Student: The target is a phage tail assembly chaperone from Providencia: MAKVKKSNLRDLALSASQSFRTKKVIVPEWGDLEVTVREPSIQARIQCSEFMREKEGEELTSTQKALRNIEGDAVIFINILLDEDGSHVFTEEDLPALLETYGPVHARLLSEAFALTISVLDAEKK

The starting binder is a nanobody, numbered sequentially along its chain: QVQLQESGGGLVQAGGSLRLSCAASGNDSNIYPMGWYRQAPGKEREFVAAILGMGITKYADSVKGRFTISRDNAKNTVYLQMNSLKPEDTAVYYCASLLLLYWGQGTQVTVSS

How does it sit?

Tutor: Every structure and binding effect here is computed, not measured. The binder lies against the target's helices. Its CDR2 covers target residues from Ala107 to Ala115, and its CDR3 meets Arg45, Cys48 and Ile118. In CDR1, Asp28 hydrogen-bonds to target Ser49 and Pro33 touches Phe114. Framework residues Tyr37, Phe47 and Trp103 lie along target Ile118, Leu121 and Asp122. This is our first parent, the design a mutant must beat.

Student: Does p.Gly53Glu/p.Leu98Ile make a better or a worse binder?

Tutor: A worse one, by prediction, so the parent stays. Glu53 hydrogen-bonds to target Asn69, and Ile98 trades target Ile118 for Phe114. But the binder shifts, and its Tyr37 loses a hydrogen bond to the target's Ile118 backbone. Either swap could be responsible.

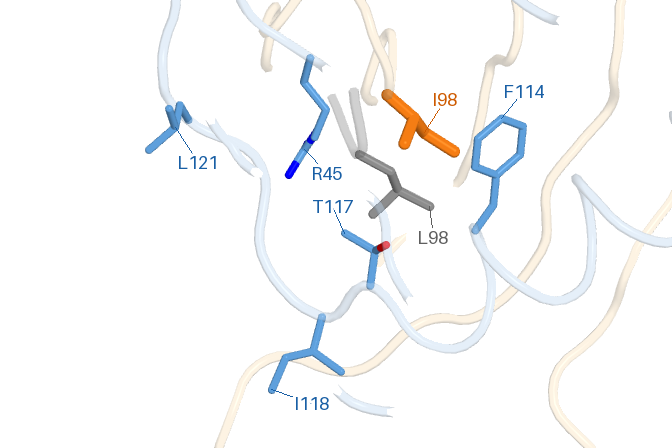
The p.Leu98Ile swap near target Arg45, Phe114 and Ile118, with the old side chain gray, the new one orange and target residues blue. Dashes in these pictures mark polar contacts in a single prediction; the text follows the consensus of the predictions, so the two can differ.

Student: Classify p.Pro33Val/p.Lys58Tyr as affinity-enhancing, affinity-reducing or neutral.

Tutor: Affinity-reducing in the model. Val33 still touches target Phe114, while Tyr58 leaves Ala115 for Arg108, Ser111 and a hydrogen bond to Glu112. The binder moves again, loosening its framework from target Ile118 and Leu121, which may outweigh the gains.

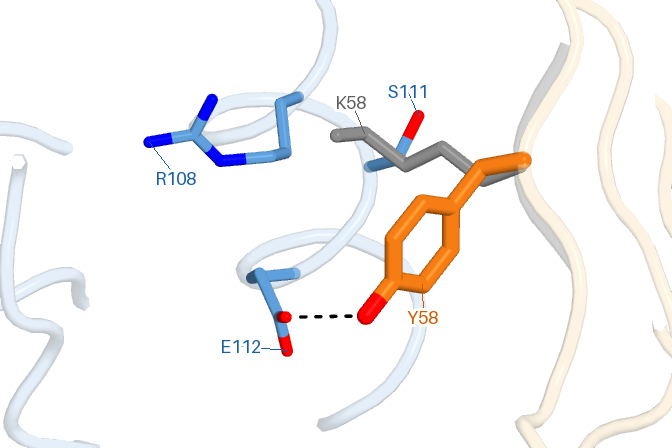
The p.Lys58Tyr swap beside target Arg108, Ser111 and Glu112, with the old binder laid onto the new pose.

Student: Suppose p.Tyr32Arg/p.Leu52Phe were introduced. What would happen to binding?

Tutor: It is predicted to improve, making this the parent. Tyr32 only grazed target Asp73, whereas the long, positive Arg32 forms a salt bridge with it and hydrogen-bonds to the Asn69 backbone. Phe52 keeps target Ser111 and adds Phe114. The binder's Lys58 also pairs with target Glu112. These suit the target's chemistry, though their shares can't be separated here.

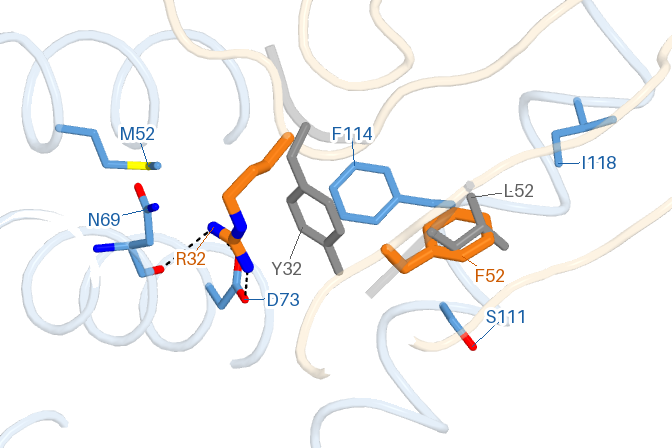
The p.Tyr32Arg/p.Leu52Phe swaps among target Asn69, Asp73, Ser111 and Phe114.

Student: Would you expect p.Asn27Ser/p.Phe52Pro to loosen or tighten the hold?

Tutor: The model has it loosening greatly. Residue 27 had little contact to lose, but Pro52 gives up target Phe114 and hardly reaches Ser111, and the binder's Met54 leaves target Gly103 and Pro104. A short, rigid proline probably cannot fill that space.

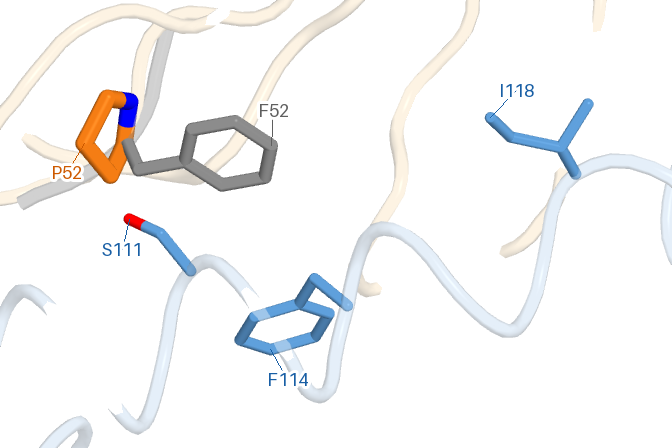
The p.Phe52Pro swap facing target Ser111, Phe114 and Ile118.

Student: Summarise the consequence of p.Asp28Ser/p.Gly53Ser.

Tutor: Essentially unaltered predicted binding, so we keep the parent. Ser28 drops the aspartate's contact with target Arg53, while Ser53 adds a hydrogen bond to Asp73, which glycine only brushed. The changes may cancel, or both may matter little.

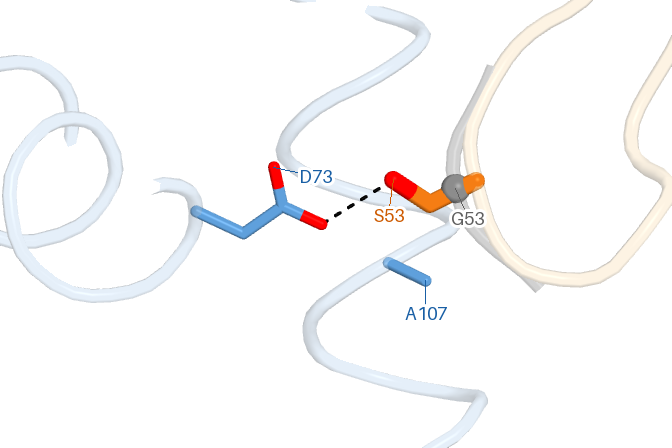
The p.Gly53Ser swap near target Asp73 and Ala107.

Student: Is the binder better or worse with p.Pro33Arg/p.Met54Ile?

Tutor: Worse, as modelled. Arg33 keeps target Phe114 and forms a salt bridge with Asp73, but Ile54 retains only Ala107, losing Gly103 and Pro104. Perhaps isoleucine lacks the reach, or a charge sits poorly in the largely hydrophobic surroundings of position 33.

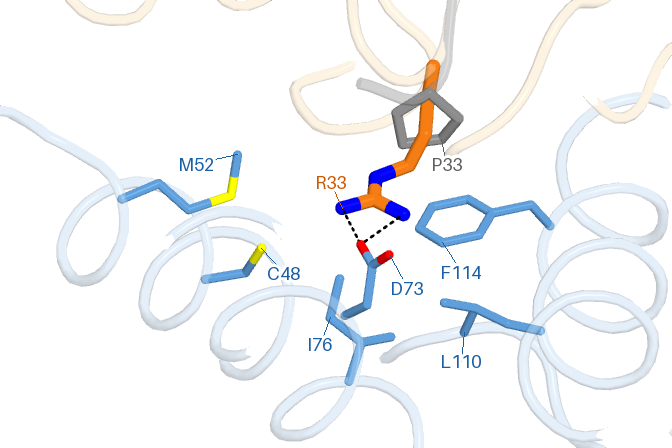
The p.Pro33Arg swap among target Asp73, Ile76, Leu110 and Phe114.

Student: How would you classify p.Asp28Asn/p.Lys58Gly?

Tutor: Strongly affinity-reducing, by prediction. Asn28 leaves target Arg53. Gly58 has no side chain to pair with target Glu112 or rest on Ala115, and the binder shifts. Since an earlier mutant tolerated losing Asp28, the lysine is the likelier cause.

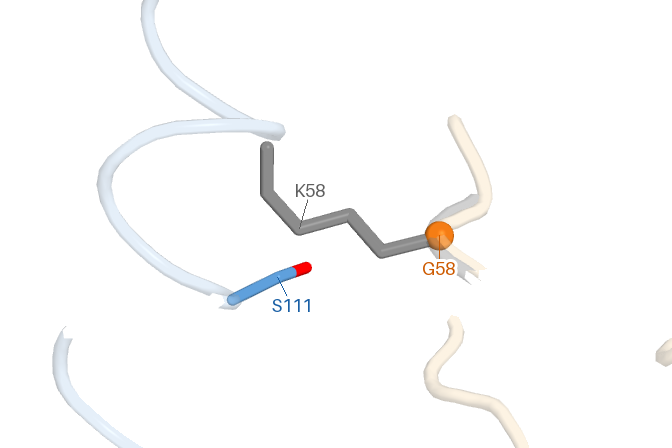
The p.Lys58Gly swap near target Ser111, with the old binder laid onto the new pose.

Student: What would happen with p.Asp28Pro/p.Pro33Phe?

Tutor: Computed binding improves, and this becomes the parent. Pro33 reached only target Phe114, but Phe33 also meets Ile76 and Leu110, plausibly filling a hydrophobic hollow. Pro28 trades target Arg53 for Glu54, and the binder's Asn27 now hydrogen-bonds to Ser49. Both swaps may contribute.

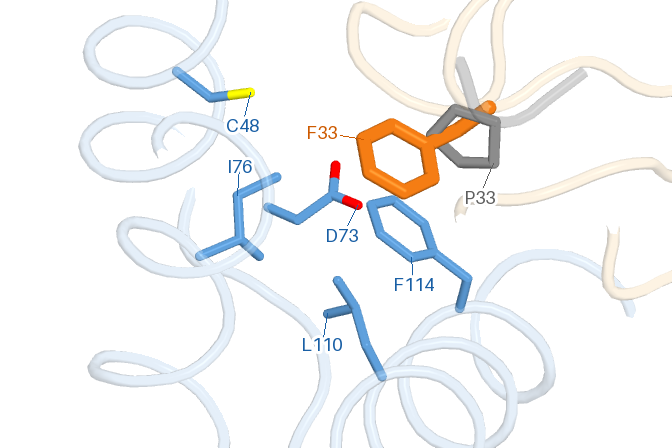
The p.Pro33Phe swap among target Ile76, Leu110 and Phe114.

Student: Would p.Ser29Ala/p.Met54Leu alter the hold?

Tutor: It is predicted to stay about the same, and the parent stands. Ala29 loses a hydrogen bond to target Ser49 but still touches it and Met52. Leu54 keeps target Ile70, Tyr102, Gly103 and Ala107, missing Pro104, so it seems a fair substitute for methionine.

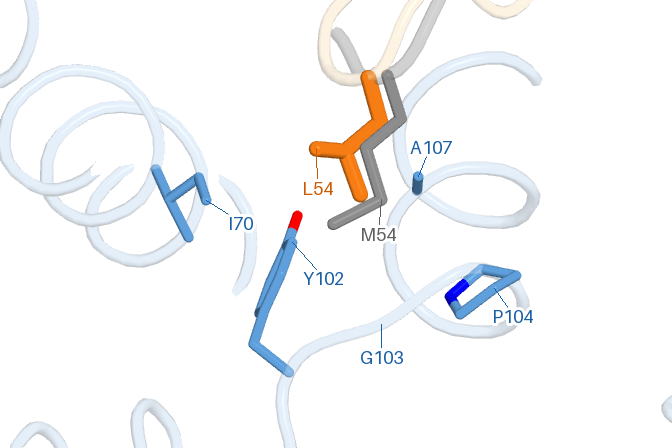
The p.Met54Leu swap beside target Ile70, Tyr102, Gly103, Pro104 and Ala107.

Student: Sum up the effect of p.Phe52Arg/p.Leu99Phe.

Tutor: Greatly reduced binding in the prediction, with no reliable placement of the binder, so new contacts can't be read. Phe52 lay on target Ser111 and Phe114, and Leu99 on Arg45, Cys48 and Ser49. A charge at the first site or a bulky ring at the second could be disruptive.

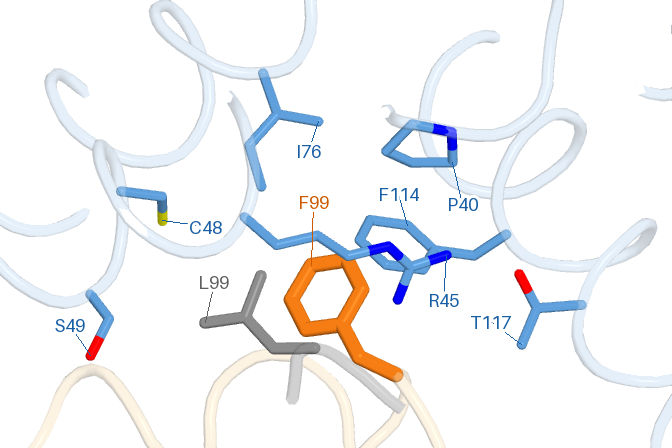
The p.Leu99Phe swap near target Arg45, Cys48 and Ser49, with the mutant laid onto the parent's pose.

Student: Does p.Leu99Gln/p.Leu100Trp give a better or a worse binder?

Tutor: The model says worse. Gln99 hydrogen-bonds to target Ser49 but leaves Cys48, and Trp100 keeps Ser49 but leaves Arg45. The binder's Asn27 loses its bonds to Ser49 as CDR1 changes partners. The leucines' hydrophobic packing may be worth more than the new polar contacts.

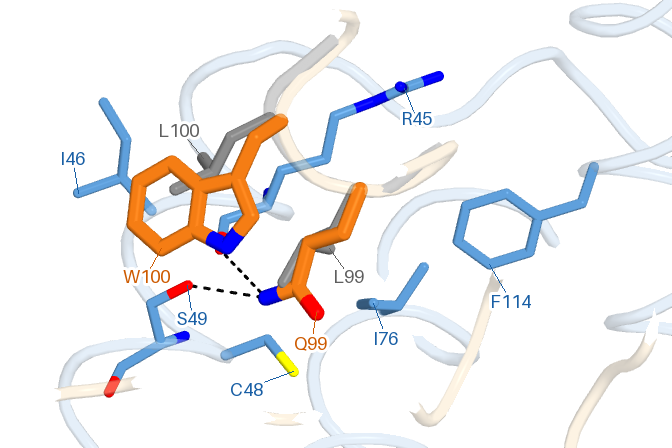
The p.Leu99Gln/p.Leu100Trp swaps near target Arg45, Cys48 and Ser49.

Student: Which class does p.Arg32Ala/p.Leu100Pro fall into?

Tutor: Sharply affinity-reducing, as computed, and the binder's position is too uncertain to describe. Alanine cannot make Arg32's salt bridge to target Asp73, and proline may distort CDR3 where Leu100 met target Arg45 and Ser49. Either might suffice.

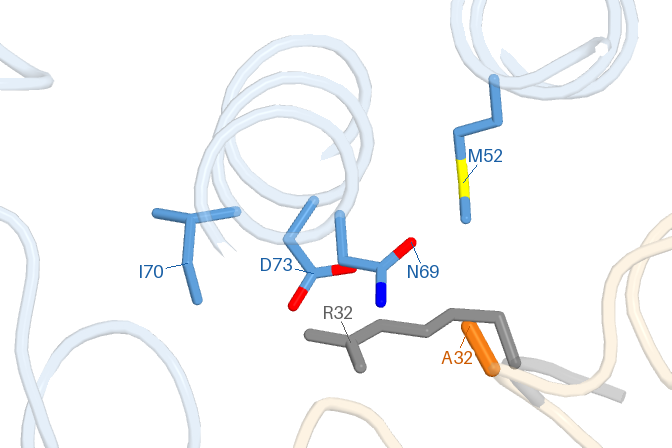
The p.Arg32Ala swap near target Met52, Asn69 and Asp73, with the mutant laid onto the parent's pose.

Student: Suppose the binder carried p.Gly53Met/p.Leu101Tyr.

Tutor: Its predicted binding would fall a long way. Met53, like glycine, scarcely touches target Asp73 and Ala107, while Tyr101 gains a hydrogen bond to Arg45, which leucine only skimmed. The binder's Asn27 loses target Ser49 and Arg53, but the contacts don't explain so large a drop.

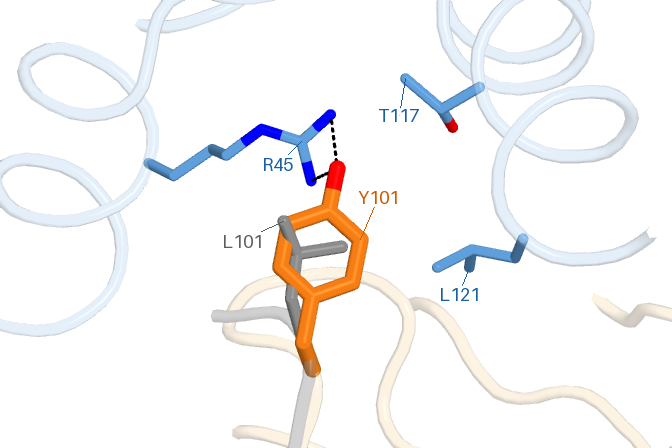
The p.Leu101Tyr swap near target Arg45, Thr117 and Leu121.

Student: Would you expect p.Asn27Ser/p.Phe52Leu to change the hold?

Tutor: No, the modelled hold is comparable, and the parent stays. Ser27 gives up the hydrogen bonds to target Ser49, while Leu52 covers Ser111 and Phe114 as phenylalanine did. This suggests that proline was the trouble in p.Asn27Ser/p.Phe52Pro, and that Arg32 may have supplied much of the gain in p.Tyr32Arg/p.Leu52Phe, though the parents differ.

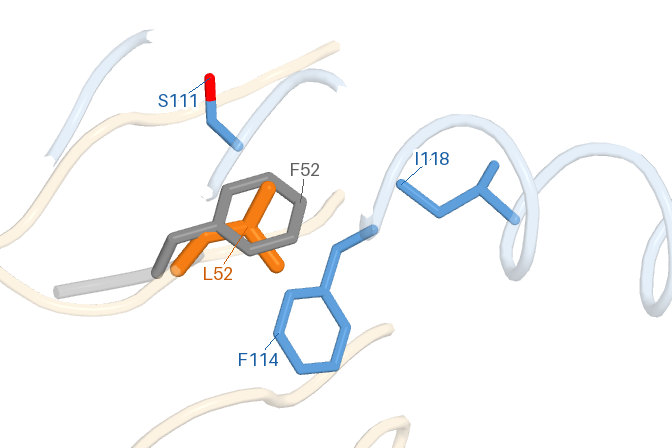
The p.Phe52Leu swap facing target Ser111, Phe114 and Ile118.

Student: Summarise what p.Met34Val/p.Leu99Ile does.

Tutor: Enhanced predicted binding, so it becomes the parent. Ile99 keeps its backbone hydrogen bond to target Arg45 and its contact with Cys48, and exchanges Ser49 for the hydrophobic Ile76. The binder's Pro28 gains target Met52 and Arg68. Residue 34 makes no lasting target contact before or after, though Val34 could help by repositioning CDR1.

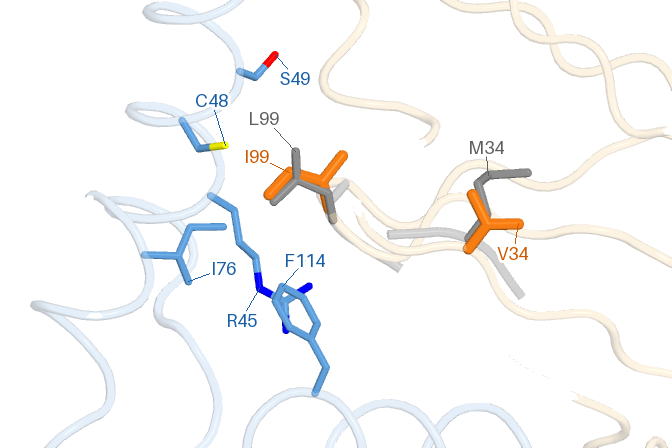
The p.Met34Val/p.Leu99Ile swaps, with target Arg45, Cys48, Ser49 and Ile76.

Student: Is p.Ser29Ala/p.Gly53Ser a better or a worse binder?

Tutor: Neither; it is predicted to be comparable and is not kept. Ala29 adds target Ser49 to its Met52 contact, and Ser53 again hydrogen-bonds to Asp73, while the binder's Leu100 slips off target Arg45 and Ile46. Both swaps appeared in neutral mutants before, so they seem tolerated.

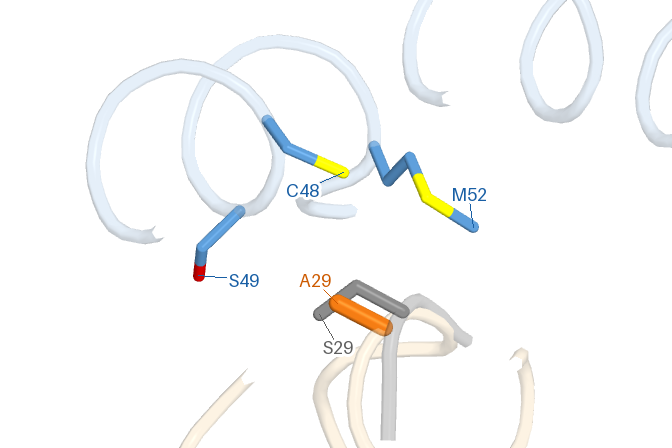
The p.Ser29Ala swap near target Cys48, Ser49 and Met52.

Student: Classify p.Ser29Gly/p.Lys58Gln.

Tutor: Affinity-reducing in the model. Gly29 nearly loses target Met52, and uncharged Gln58 forfeits the Glu112 salt bridge and the packing on Ser111. Every mutant replacing Lys58 fares worse, which points to the lysine, although each carries another swap.

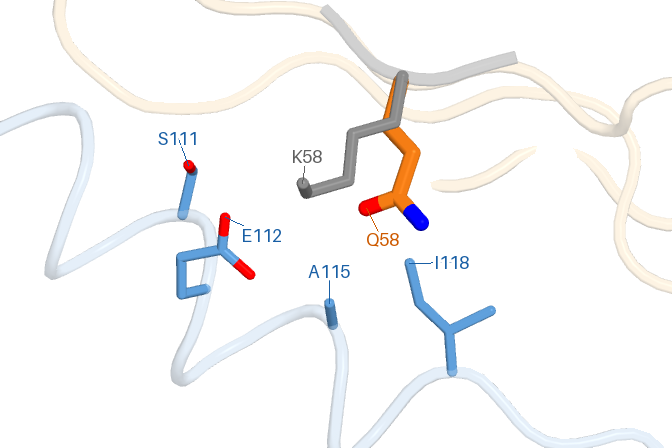
The p.Lys58Gln swap near target Ser111, Glu112, Ala115 and Ile118.

Student: Which design is best overall?

Tutor: The one carrying p.Asp28Pro/p.Tyr32Arg/p.Pro33Phe/p.Met34Val/p.Leu52Phe/p.Leu99Ile. It is predicted to bind far better than the start, with a confidently modelled interface. Its sequence is: QVQLQESGGGLVQAGGSLRLSCAASGNPSNIRFVGWYRQAPGKEREFVAAIFGMGITKYADSVKGRFTISRDNAKNTVYLQMNSLKPEDTAVYYCASLILLYWGQGTQVTVSS

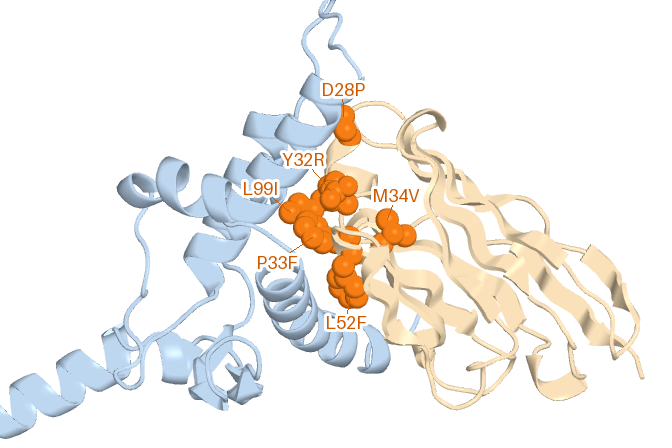
The final complex, with the target pale blue, the binder pale orange and side chains that differ from the start as orange spheres.

Student: What does this target want from a binder?

Tutor: The predictions favor hydrophobic packing flanked by positive charges. On the binder, that means phenylalanine at 33 against target Ile76, Leu110 and Phe114, phenylalanine or leucine at 52 over Phe114, and isoleucine at 99 by Cys48 and Ile76. Arg32 and Lys58 pair with target Asp73 and Glu112. They also favor methionine or leucine at 54, keeping Leu98 and Leu100 by target Arg45, and keeping the framework against Ile118, Leu121 and Asp122. Pro28 and Val34 belong to improved mutants, but their own contributions are unresolved.

Because the swaps come in pairs, the warnings are inferences: avoid proline or arginine at 52, anything larger than serine at 53, glutamine or phenylalanine at 99, proline or tryptophan at 100, and removing the charge at 32 or 58. An extra hydrogen bond or salt bridge does not ensure better predicted binding, especially when packing is lost elsewhere.